# A nanobody at the surface of an AsnC family regulator

The surface to be covered belongs to an AsnC family transcriptional regulator from Rhizobiaceae, possibly just one domain of the protein. It takes in a valine-rich strand, a short helical segment near the C terminus, and nearby loops. The binder is a 113-residue nanobody whose variable loops are called CDR1, CDR2 and CDR3.

Target sequence: MKNIEFTISVKRPFDGARPDIVSLISDVPDVVVLGGESDYAVDVLVPIEREAQVRSLVEATCDIEESQEFSFLGGIPGR

Starting nanobody: QVQLVESGGGLVQPGRSLRLSCAASGYKISLYAMAWYRQAPGKQRELVASIINADRIEYADSVKGRFTISRDNGKNTVYLQMNSLKPEDTAVYYCNVIARDYWGQGTQVTVSS

Here is the predicted structure of the unmutated complex.
Amino acid sequence: MKNIEFTISVKRPFDGARPDIVSLISDVPDVVVLGGESDYAVDVLVPIEREAQVRSLVEATCDIEESQEFSFLGGIPGR
Amino acid sequence: QVQLVESGGGLVQPGRSLRLSCAASGYKISLYAMAWYRQAPGKQRELVASIINADRIEYADSVKGRFTISRDNGKNTVYLQMNSLKPEDTAVYYCNVIARDYWGQGTQVTVSS
């Protein structure tokens, strides 16, 4: 399965309550939150077959940009 | 509030099996990469297994073919099935939410004749 890393961030200014990025994408299969605070920006791993769905869900309230690809979280987790 | 609670550890003879559970509350495990680590006395904590999504599972070389990580999203629980246990598997086992750096308190596994 090919995956793409994205950063999703809340557009500014925004009206009313801050959009909840994780809630917008939580029902998309196989999307994984890699890091970041859910308040304003989140790094996510997205299967390539889910990219269009994720973009559609977040475009109205968020910017979405492909991240520079790194090894998983800078190497071995929890060292 | 986020909690991770490991269970299923114990004292077993070499060659036997144990299944560890990591029950999570306060968040959905399906959205996050999960890992099992272990730490034996006097050793560094080491990665045992991780599960990122359905196709992205990794194991330490020392446990490949013997241990299996899995998750049950309906029960919000991650498992570690440990088969063919060896004395060198003796350690405290911890589960971890990688993106949030959350850890459980650990469960002791002792493999001894």
């Amino acid at each position: 399965m090919k995956n793409i890393e994205f950063t999703i961030s809340v557009k500014r200014p925004f009206d009313g309550a801050r959009p909840d990025i994780v809630s917008l994408i939580s029902d998309v299969p196989d999307v994984v939150v890699l890091g970041g605070e859910s308040d304003y920006a989140v790094d996510v791993l997205v299967p390539i077959e889910r990219e269009a769905q994720v973009r559609s869900l977040v475009e109205a309230t968020c910017d979405i940009e492909e991240s520079q690809e790194f090894s998983f979280l800078g190497g071995i987790p929890g060292r | 509030q986020v909690q991770l609670v490991e269970s299923g550890g114990g004292l077993v003879q070499p060659g036997r099996s144990l299944r560890l559970s990591c029950a999570a509350s306060g968040y959905k495990i399906s959205l996050y990469a999960m890992a099992w680590y272990r730490q034996a006395p006097g050793k560094q904590r080491e990665l045992v297994a991780s599960i990122i999504n359905a196709d992205r599972i990794e194991y330490a070389d020392s446990v490949k073919g013997r241990f299996t990580i899995s998750r049950d999203n309906g029960k919000n629980t991650v498992y570690l099935q440990m088969n063919s246990l060896k004395p060198e598997d003796t350690a405290v086992y911890y589960c971890n939410v990688i993106a949030r750096d959350y850890w459980g308190q650990g469960t002791q596994v002792t493999v001894s004749s």

Numbering runs sequentially along each chain and follows no antibody scheme. All structures and all gains or losses in binding described here come from computation, and none has been checked by experiment. Each candidate is made by mutating the current lead, the best nanobody so far, and is compared with it.

## CDR2 and its neighbours

The first candidate carries Asp55→Gly in CDR2. The starting nanobody cannot be placed reliably on the target, so Asp55 has no known partners. The candidate ranks worse. Its placement is just as uncertain, leaving no contacts to explain the result.

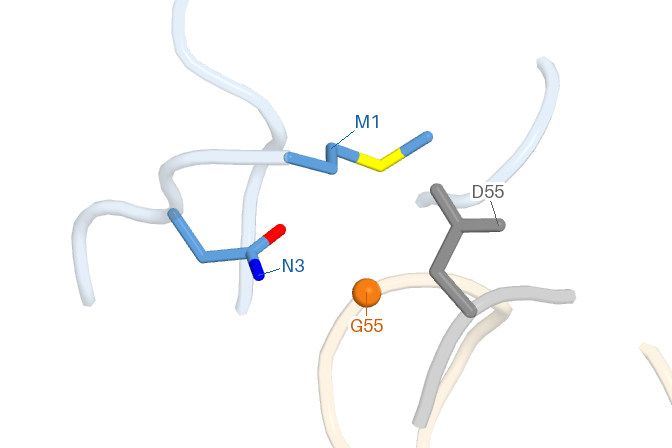
Asp55→Gly near target Met1 and Asn3, with the old side chain in gray, the new residue in orange and target residues in blue. The close-ups each come from a single predicted structure, whose polar contacts are dashed; the description keeps to bonds found in a majority of the models.

Next comes Met34→Ile + Ile52→Val, in CDR1 and CDR2, again with no dependable contacts for the old residues. Predicted binding is stronger, and this becomes the current lead. A binding mode now emerges in which Val52 rests against target Val32, Leu34 and Phe72, while Ile34 makes no consistent contact. Valine may fit this hydrophobic patch more neatly than the longer isoleucine, although Ile34 could also help from within the fold.

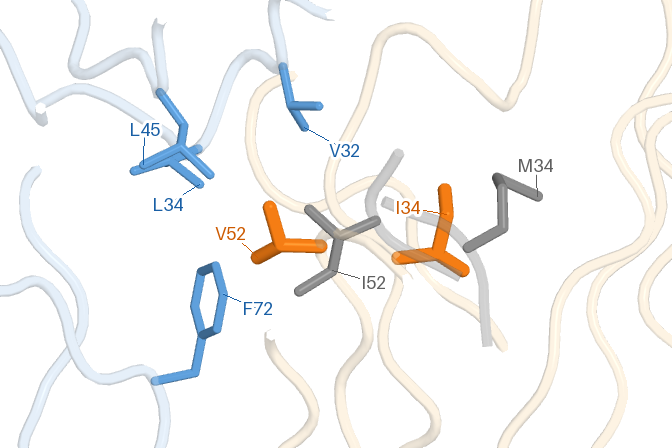
Met34→Ile + Ile52→Val, with target Val32, Leu34, Leu45 and Phe72.

## The target's strand and helical segment

Leu31→Phe + Glu58→Tyr alters two separate contact points. Leu31 in CDR1 lies against target Ser26 and Val33, with a backbone-to-backbone hydrogen bond to Val33. Glu58 in CDR2 touches target Ser71 and Leu73, and hydrogen-bonds to Ser71 and the backbone of Phe72 and Leu73. The candidate ranks far worse and has no reliable placement. The phenyl ring may crowd the strand, and tyrosine is unlikely to reproduce a carboxylate's hydrogen bonds.

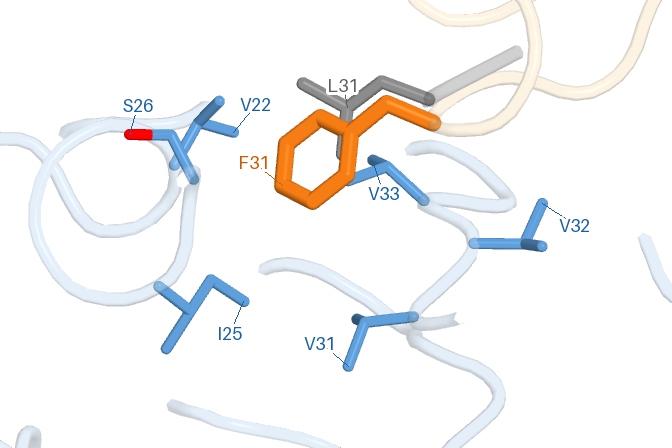
Leu31→Phe, with target Val22, Ile25, Ser26, Val31, Val32 and Val33.

Ser30→Trp + Glu58→Ile replaces a CDR1 serine that only grazes target Val32, along with the same hydrogen-bonding glutamate. The pair is predicted to impair binding, and the binding mode becomes uncertain. Isoleucine's side chain cannot accept hydrogen bonds, a plausible cost, but the bulky tryptophan may share the blame.

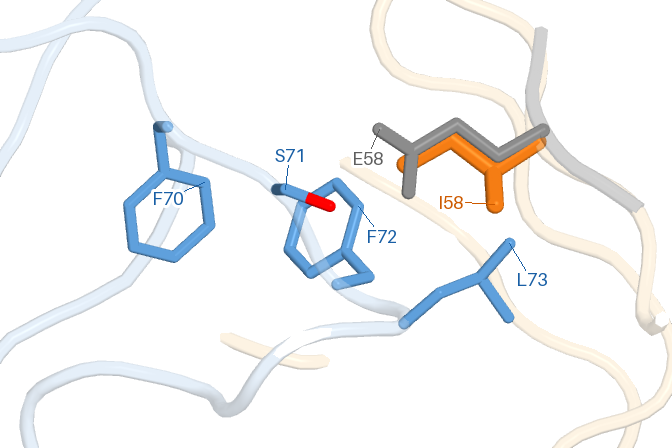
Glu58→Ile, with the candidate overlaid on the earlier design's pose beside target Phe70, Ser71, Phe72 and Leu73.

Leu31→Phe + Arg56→Tyr + Arg100→Thr spans all three loops. Leu31 holds its place against target Ser26 and Val33. Arg56 forms a salt bridge with target Glu5, leans on Phe70 and hydrogen-bonds to its backbone, while Arg100 just reaches target Val22. Predicted binding is much weaker, with no dependable pose. The recurring Phe31 is a suspect, though this trio cannot single it out.

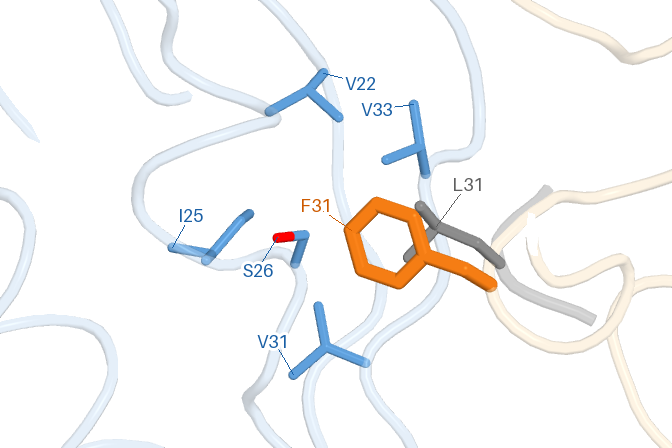
Leu31→Phe, with target Val22, Ile25, Ser26, Val31 and Val33.

## Around target Phe72 and Val33

Ser50→Gly removes a CDR2 side chain that sits against target Phe72. The mutation is predicted to be advantageous and joins the current lead. Gly50 hardly touches the ring, but binder Ala35 and Glu58 now contact Phe72, and binder Val52 reaches target Phe70. Removing a small polar group seems to let the aromatic ring settle deeper into the nanobody's surface.

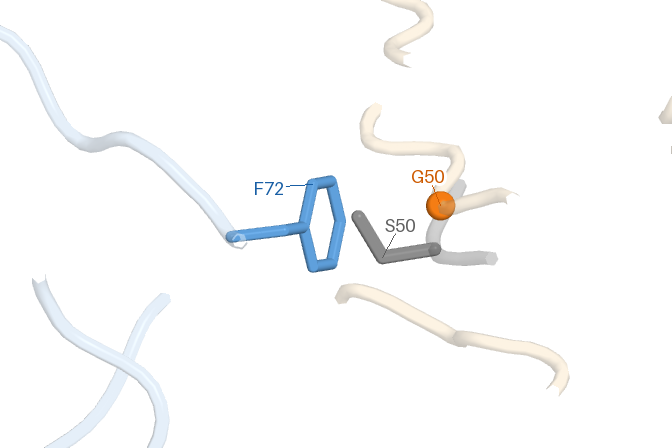
Ser50→Gly beside target Phe72.

Tyr32→Thr shortens a CDR1 residue whose ring lies on target Val33. This candidate ranks worse. Thr32 only brushes target Val32 and Val33, and neighbouring Leu31 loses its side-on contact with target Ser26 and Val33. The tyrosine probably both covers the valine and helps hold the loop in position.

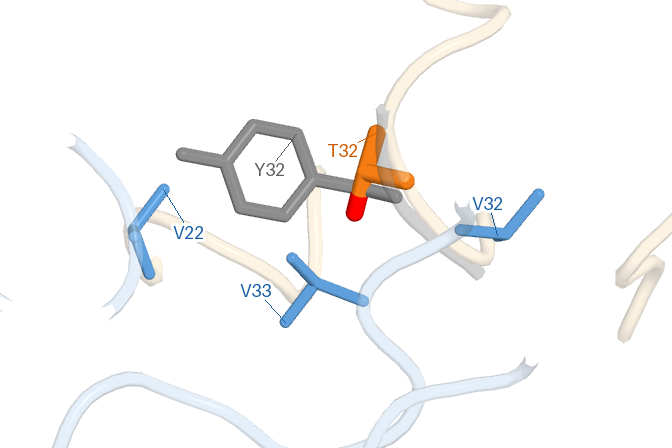
Tyr32→Thr, with target Val22, Val32 and Val33.

Ala33→Phe enlarges a CDR1 residue that nestles against target Leu34 and Phe72 and shares a backbone hydrogen bond with target Val33. The mutation is predicted to be severely damaging, and the nanobody no longer docks convincingly. Backbones must come close to hydrogen-bond, so there is probably little room here for more than a methyl group, however hydrophobic the surroundings.

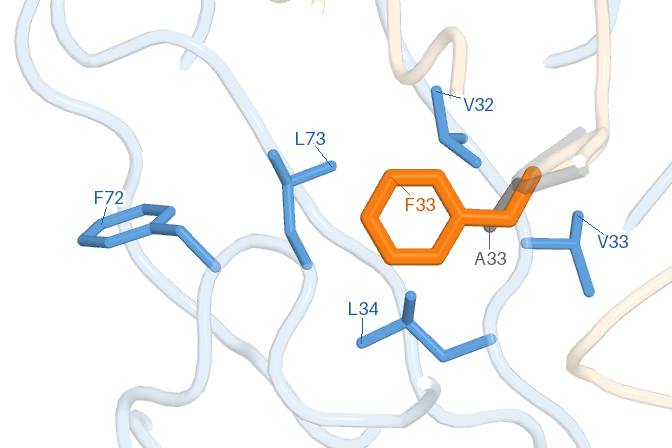
Ala33→Phe, with target Val32, Val33, Leu34, Phe72 and Leu73.

## The target's N terminus and the edge of CDR1

Asn53→Ser + Asp55→Phe changes two CDR2 residues. Asn53 lightly touches target Asn3 and Leu45, and Asp55 hydrogen-bonds to the backbone of target Met1. The candidate ranks far worse and cannot be placed with confidence. A large nonpolar ring may suit this polar edge poorly, or Asn53 may help shape the loop.

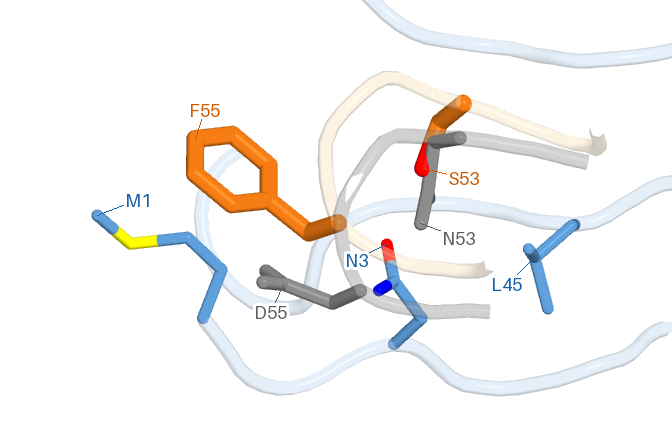
Asn53→Ser + Asp55→Phe, with target Met1, Asn3 and Leu45.

Leu31→Tyr changes only the leucine that meets target Ser26 and Val33. It is predicted to be very harmful, and no reliable pose remains. Here the loss belongs to position 31 alone. The rigid ring may keep the loop from approaching the target strand, which would also fit both Phe31 candidates.

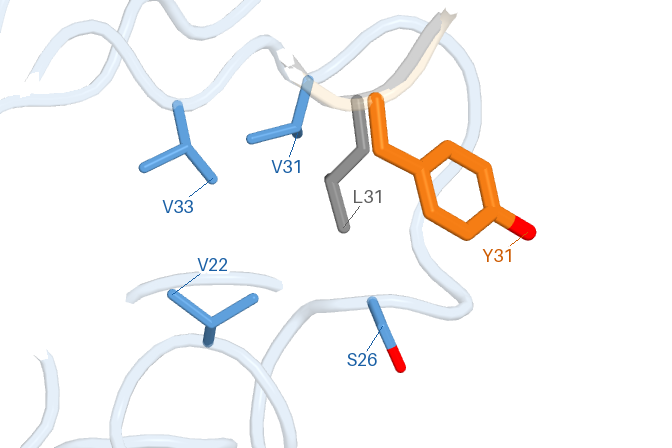
Leu31→Tyr, with target Val22, Ser26, Val31 and Val33.

Asp55→Glu + Arg56→His returns to CDR2. In the current lead, Asp55 bonds to the backbone of target Met1, while Arg56 forms salt bridges with target Glu5 and Glu69 and a hydrogen bond to the Phe70 backbone. The pair is predicted to improve binding, and both mutations are carried forward. Those polar links disappear: Glu55 skims target Asn3, and His56 rests on target Phe70. Exposed salt bridges often contribute little because water competes for the charges, so a compact ring against Phe70 may serve better. The two mutations' shares remain unknown.

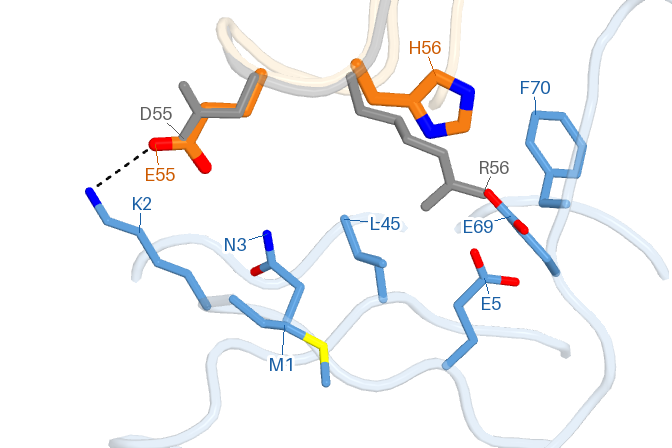
Asp55→Glu + Arg56→His, with target Met1, Lys2, Asn3, Glu5, Leu45, Glu69 and Phe70.

## CDR1 along the target strand

In Leu31→Ile + Tyr32→Arg + Ile51→Leu, the first two original residues both touch target Val33, with Leu31 also reaching Ser26. Ile51 in CDR2 makes only glancing contact with target Phe72. Predicted binding is far weaker, and the pose is unresolved. Isoleucine branches closer to the backbone than leucine, and arginine brings charge to a nonpolar contact. Either could unsettle CDR1, and Leu51 may contribute too.

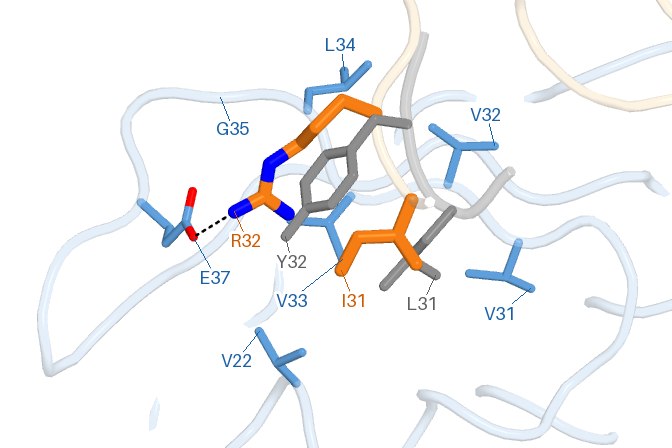
Leu31→Ile + Tyr32→Arg, with target Val22, Val31, Val32, Val33, Leu34, Gly35 and Glu37.

Tyr32→Glu + Ala33→Trp replaces the ring on target Val33 and the alanine tucked against target Leu34 and Phe72. This ranks much worse, with no trustworthy placement. The result echoes the single mutations at both positions: the ring over the valine is gone, and a large side chain enters an apparently tight space.

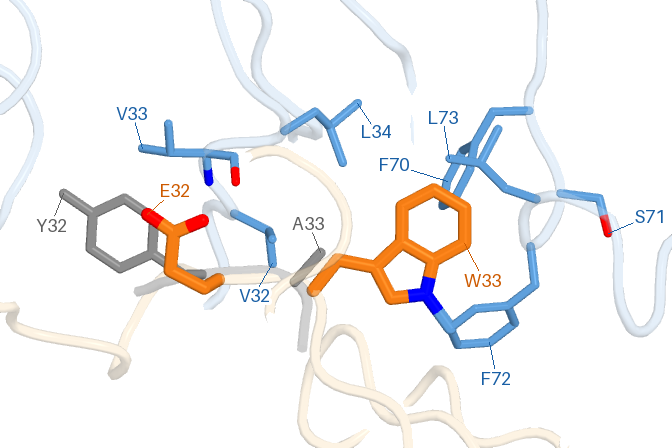
Tyr32→Glu + Ala33→Trp, with target Val32, Val33, Leu34, Phe70, Ser71, Phe72 and Leu73.

Leu31→Val + Val52→Trp shrinks the residue against target Ser26 and Val33 and enlarges the one surrounded by target Val32, Leu34, Phe70 and Phe72. The combination is predicted to be highly damaging, and the binding mode is lost. Tryptophan probably overfills the patch, while valine may lack leucine's reach.

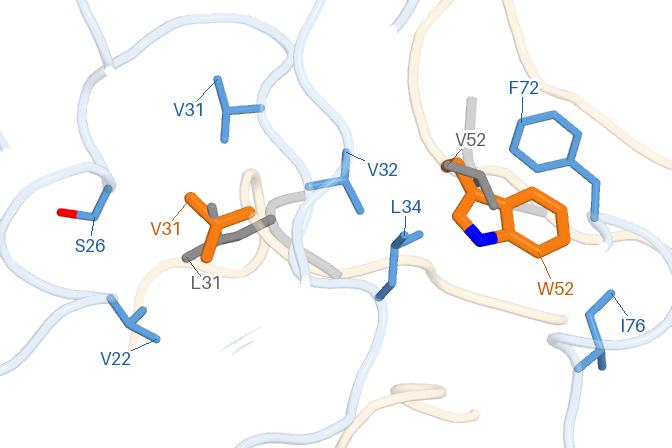
Leu31→Val + Val52→Trp, with target Val22, Ser26, Val31, Val32, Leu34, Phe72 and Ile76.

## The rim and the loops that frame it

Ser30→Gly + Arg100→Asp + Asp101→Asn involves residues with little hold on the target. Ser30 grazes target Val31 and Val32, and the two CDR3 residues have no persistent partners. The candidate ranks better and becomes the current lead. Gly30 makes the same faint contacts, and Asp100 and Asn101 gain none, so the contacts do not explain the improvement.

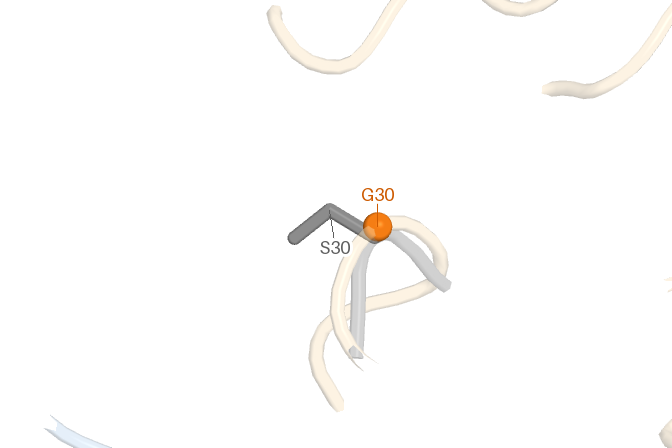
Ser30→Gly, with no target residue close enough to be drawn.

Tyr32→Leu + Ile34→Val alters the tyrosine on target Val33 and a CDR1 isoleucine at the fringe of target Phe72. The pair is predicted to impair binding greatly. Leu32 only brushes target Val32 and Val33, Val34 stays marginal, and the nanobody shifts. Binder Tyr27 gains contact with target Val22 and binder Ile98 with target Val33. However, Leu31 no longer rests on target Ser26 and Val33, and Val52 leaves target Val32. The resemblance to Tyr32→Thr suggests that hydrophobicity alone cannot replace the ring, although Val34 may add to the loss.

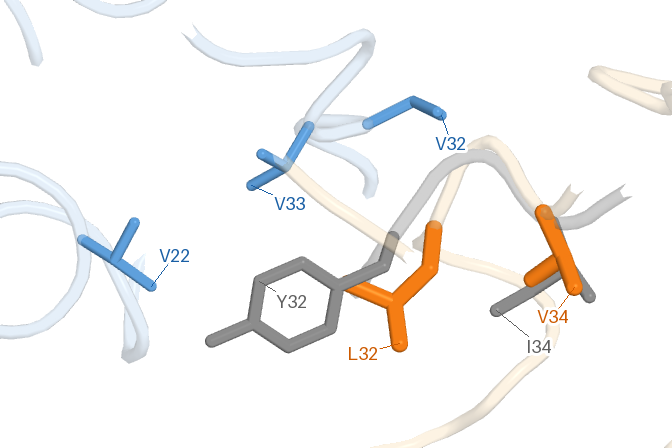
Tyr32→Leu + Ile34→Val, with target Val22, Val32 and Val33.

Ala33→Met + Asn53→Tyr + His56→Asn changes the alanine against the target strand and Phe72, the asparagine near target Asn3 and Leu45, and the histidine on target Phe70. It ranks far worse and yields no dependable pose. Crowding at position 33 would match the earlier candidates, but the added bulk at 53 or the missing ring at 56 could matter as well.

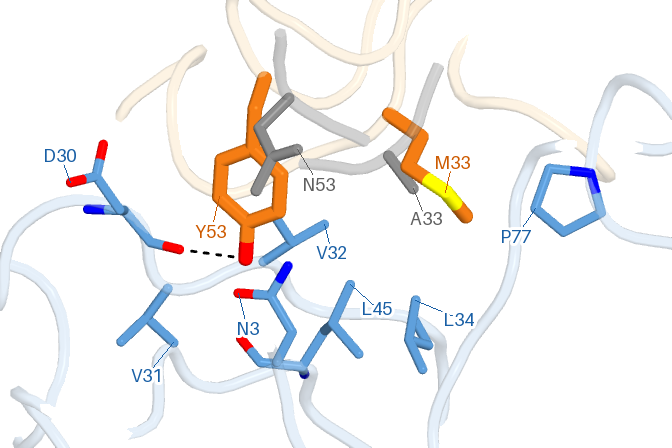
Ala33→Met + Asn53→Tyr, with target Asn3, Asp30, Val31, Val32, Leu34, Leu45 and Pro77.

Lys28→Arg + Ile98→Val makes two conservative swaps. Lys28 in CDR1 just reaches target Ser26 and Asp27, and Ile98 in CDR3 lies against target Phe70 and Phe72. The pair is predicted to be tolerated, ranking about level, so the current lead stays. Val98 keeps both aromatic contacts, while Arg28 adds a hydrogen bond to the target Ser26 backbone and a salt bridge with target Asp27. These exposed links may be worth little, or may offset a small cost of the shorter valine.

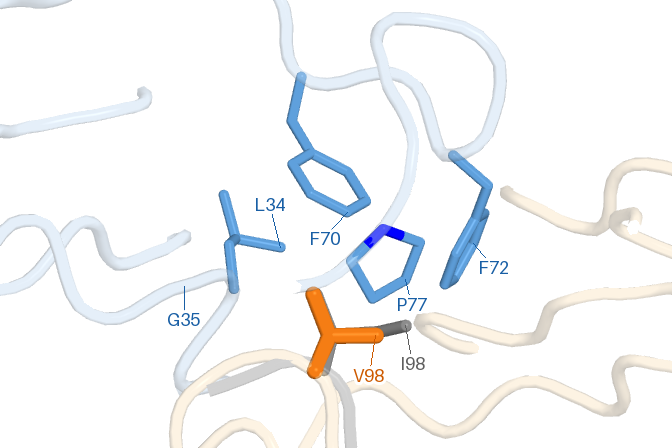
Ile98→Val, with target Leu34, Gly35, Phe70, Phe72 and Pro77.

## The whole interface

The best design overall carries Ser30→Gly + Met34→Ile + Ser50→Gly + Ile52→Val + Asp55→Glu + Arg56→His + Arg100→Asp + Asp101→Asn. It ranks far better than the starting nanobody, and its predicted interface is moderately confident.

Final nanobody: QVQLVESGGGLVQPGRSLRLSCAASGYKIGLYAIAWYRQAPGKQRELVAGIVNAEHIEYADSVKGRFTISRDNGKNTVYLQMNSLKPEDTAVYYCNVIADNYWGQGTQVTVSS

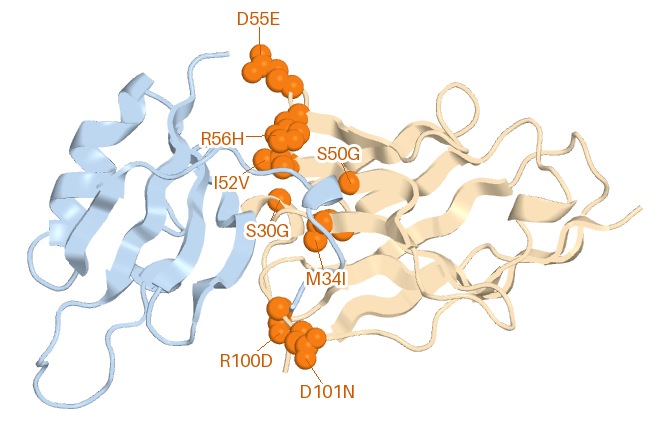
The whole final complex, with the target in pale blue, the binder in pale orange and side chains that differ from the start as orange spheres.

## What this target wants from a binder

Along the strand around target Val33, the predictions favor a close-fitting CDR1: leucine at binder position 31, tyrosine at 32 and a small alanine at 33, with the backbones of 31 and 33 hydrogen-bonding to that valine.

Around target Phe72, they favor compact nonpolar side chains and room for the ring. Binder Ala33, Ala35, framework Leu47, Val52 and Ile98 surround it, with Gly50 apparently making space, and valine also seems acceptable at 98. Binder Glu58 supplies hydrogen bonds to target Ser71 and the backbone of Phe72 and Leu73. Toward the edges, binder His56 rests on target Phe70, Glu55 on target Met1 and Ala99 on target Gly35.

The predictions argue most directly against aromatic rings at binder positions 31 and 33 and against giving up Tyr32. Bulk at 52 and loss of the carboxylate at 58 also look unfavorable, though both appear only alongside other mutations. Salt bridges at the rim show no clear benefit, and the modelled interface seems to depend more on a snug hydrophobic fit and hydrogen bonds to the target's backbone.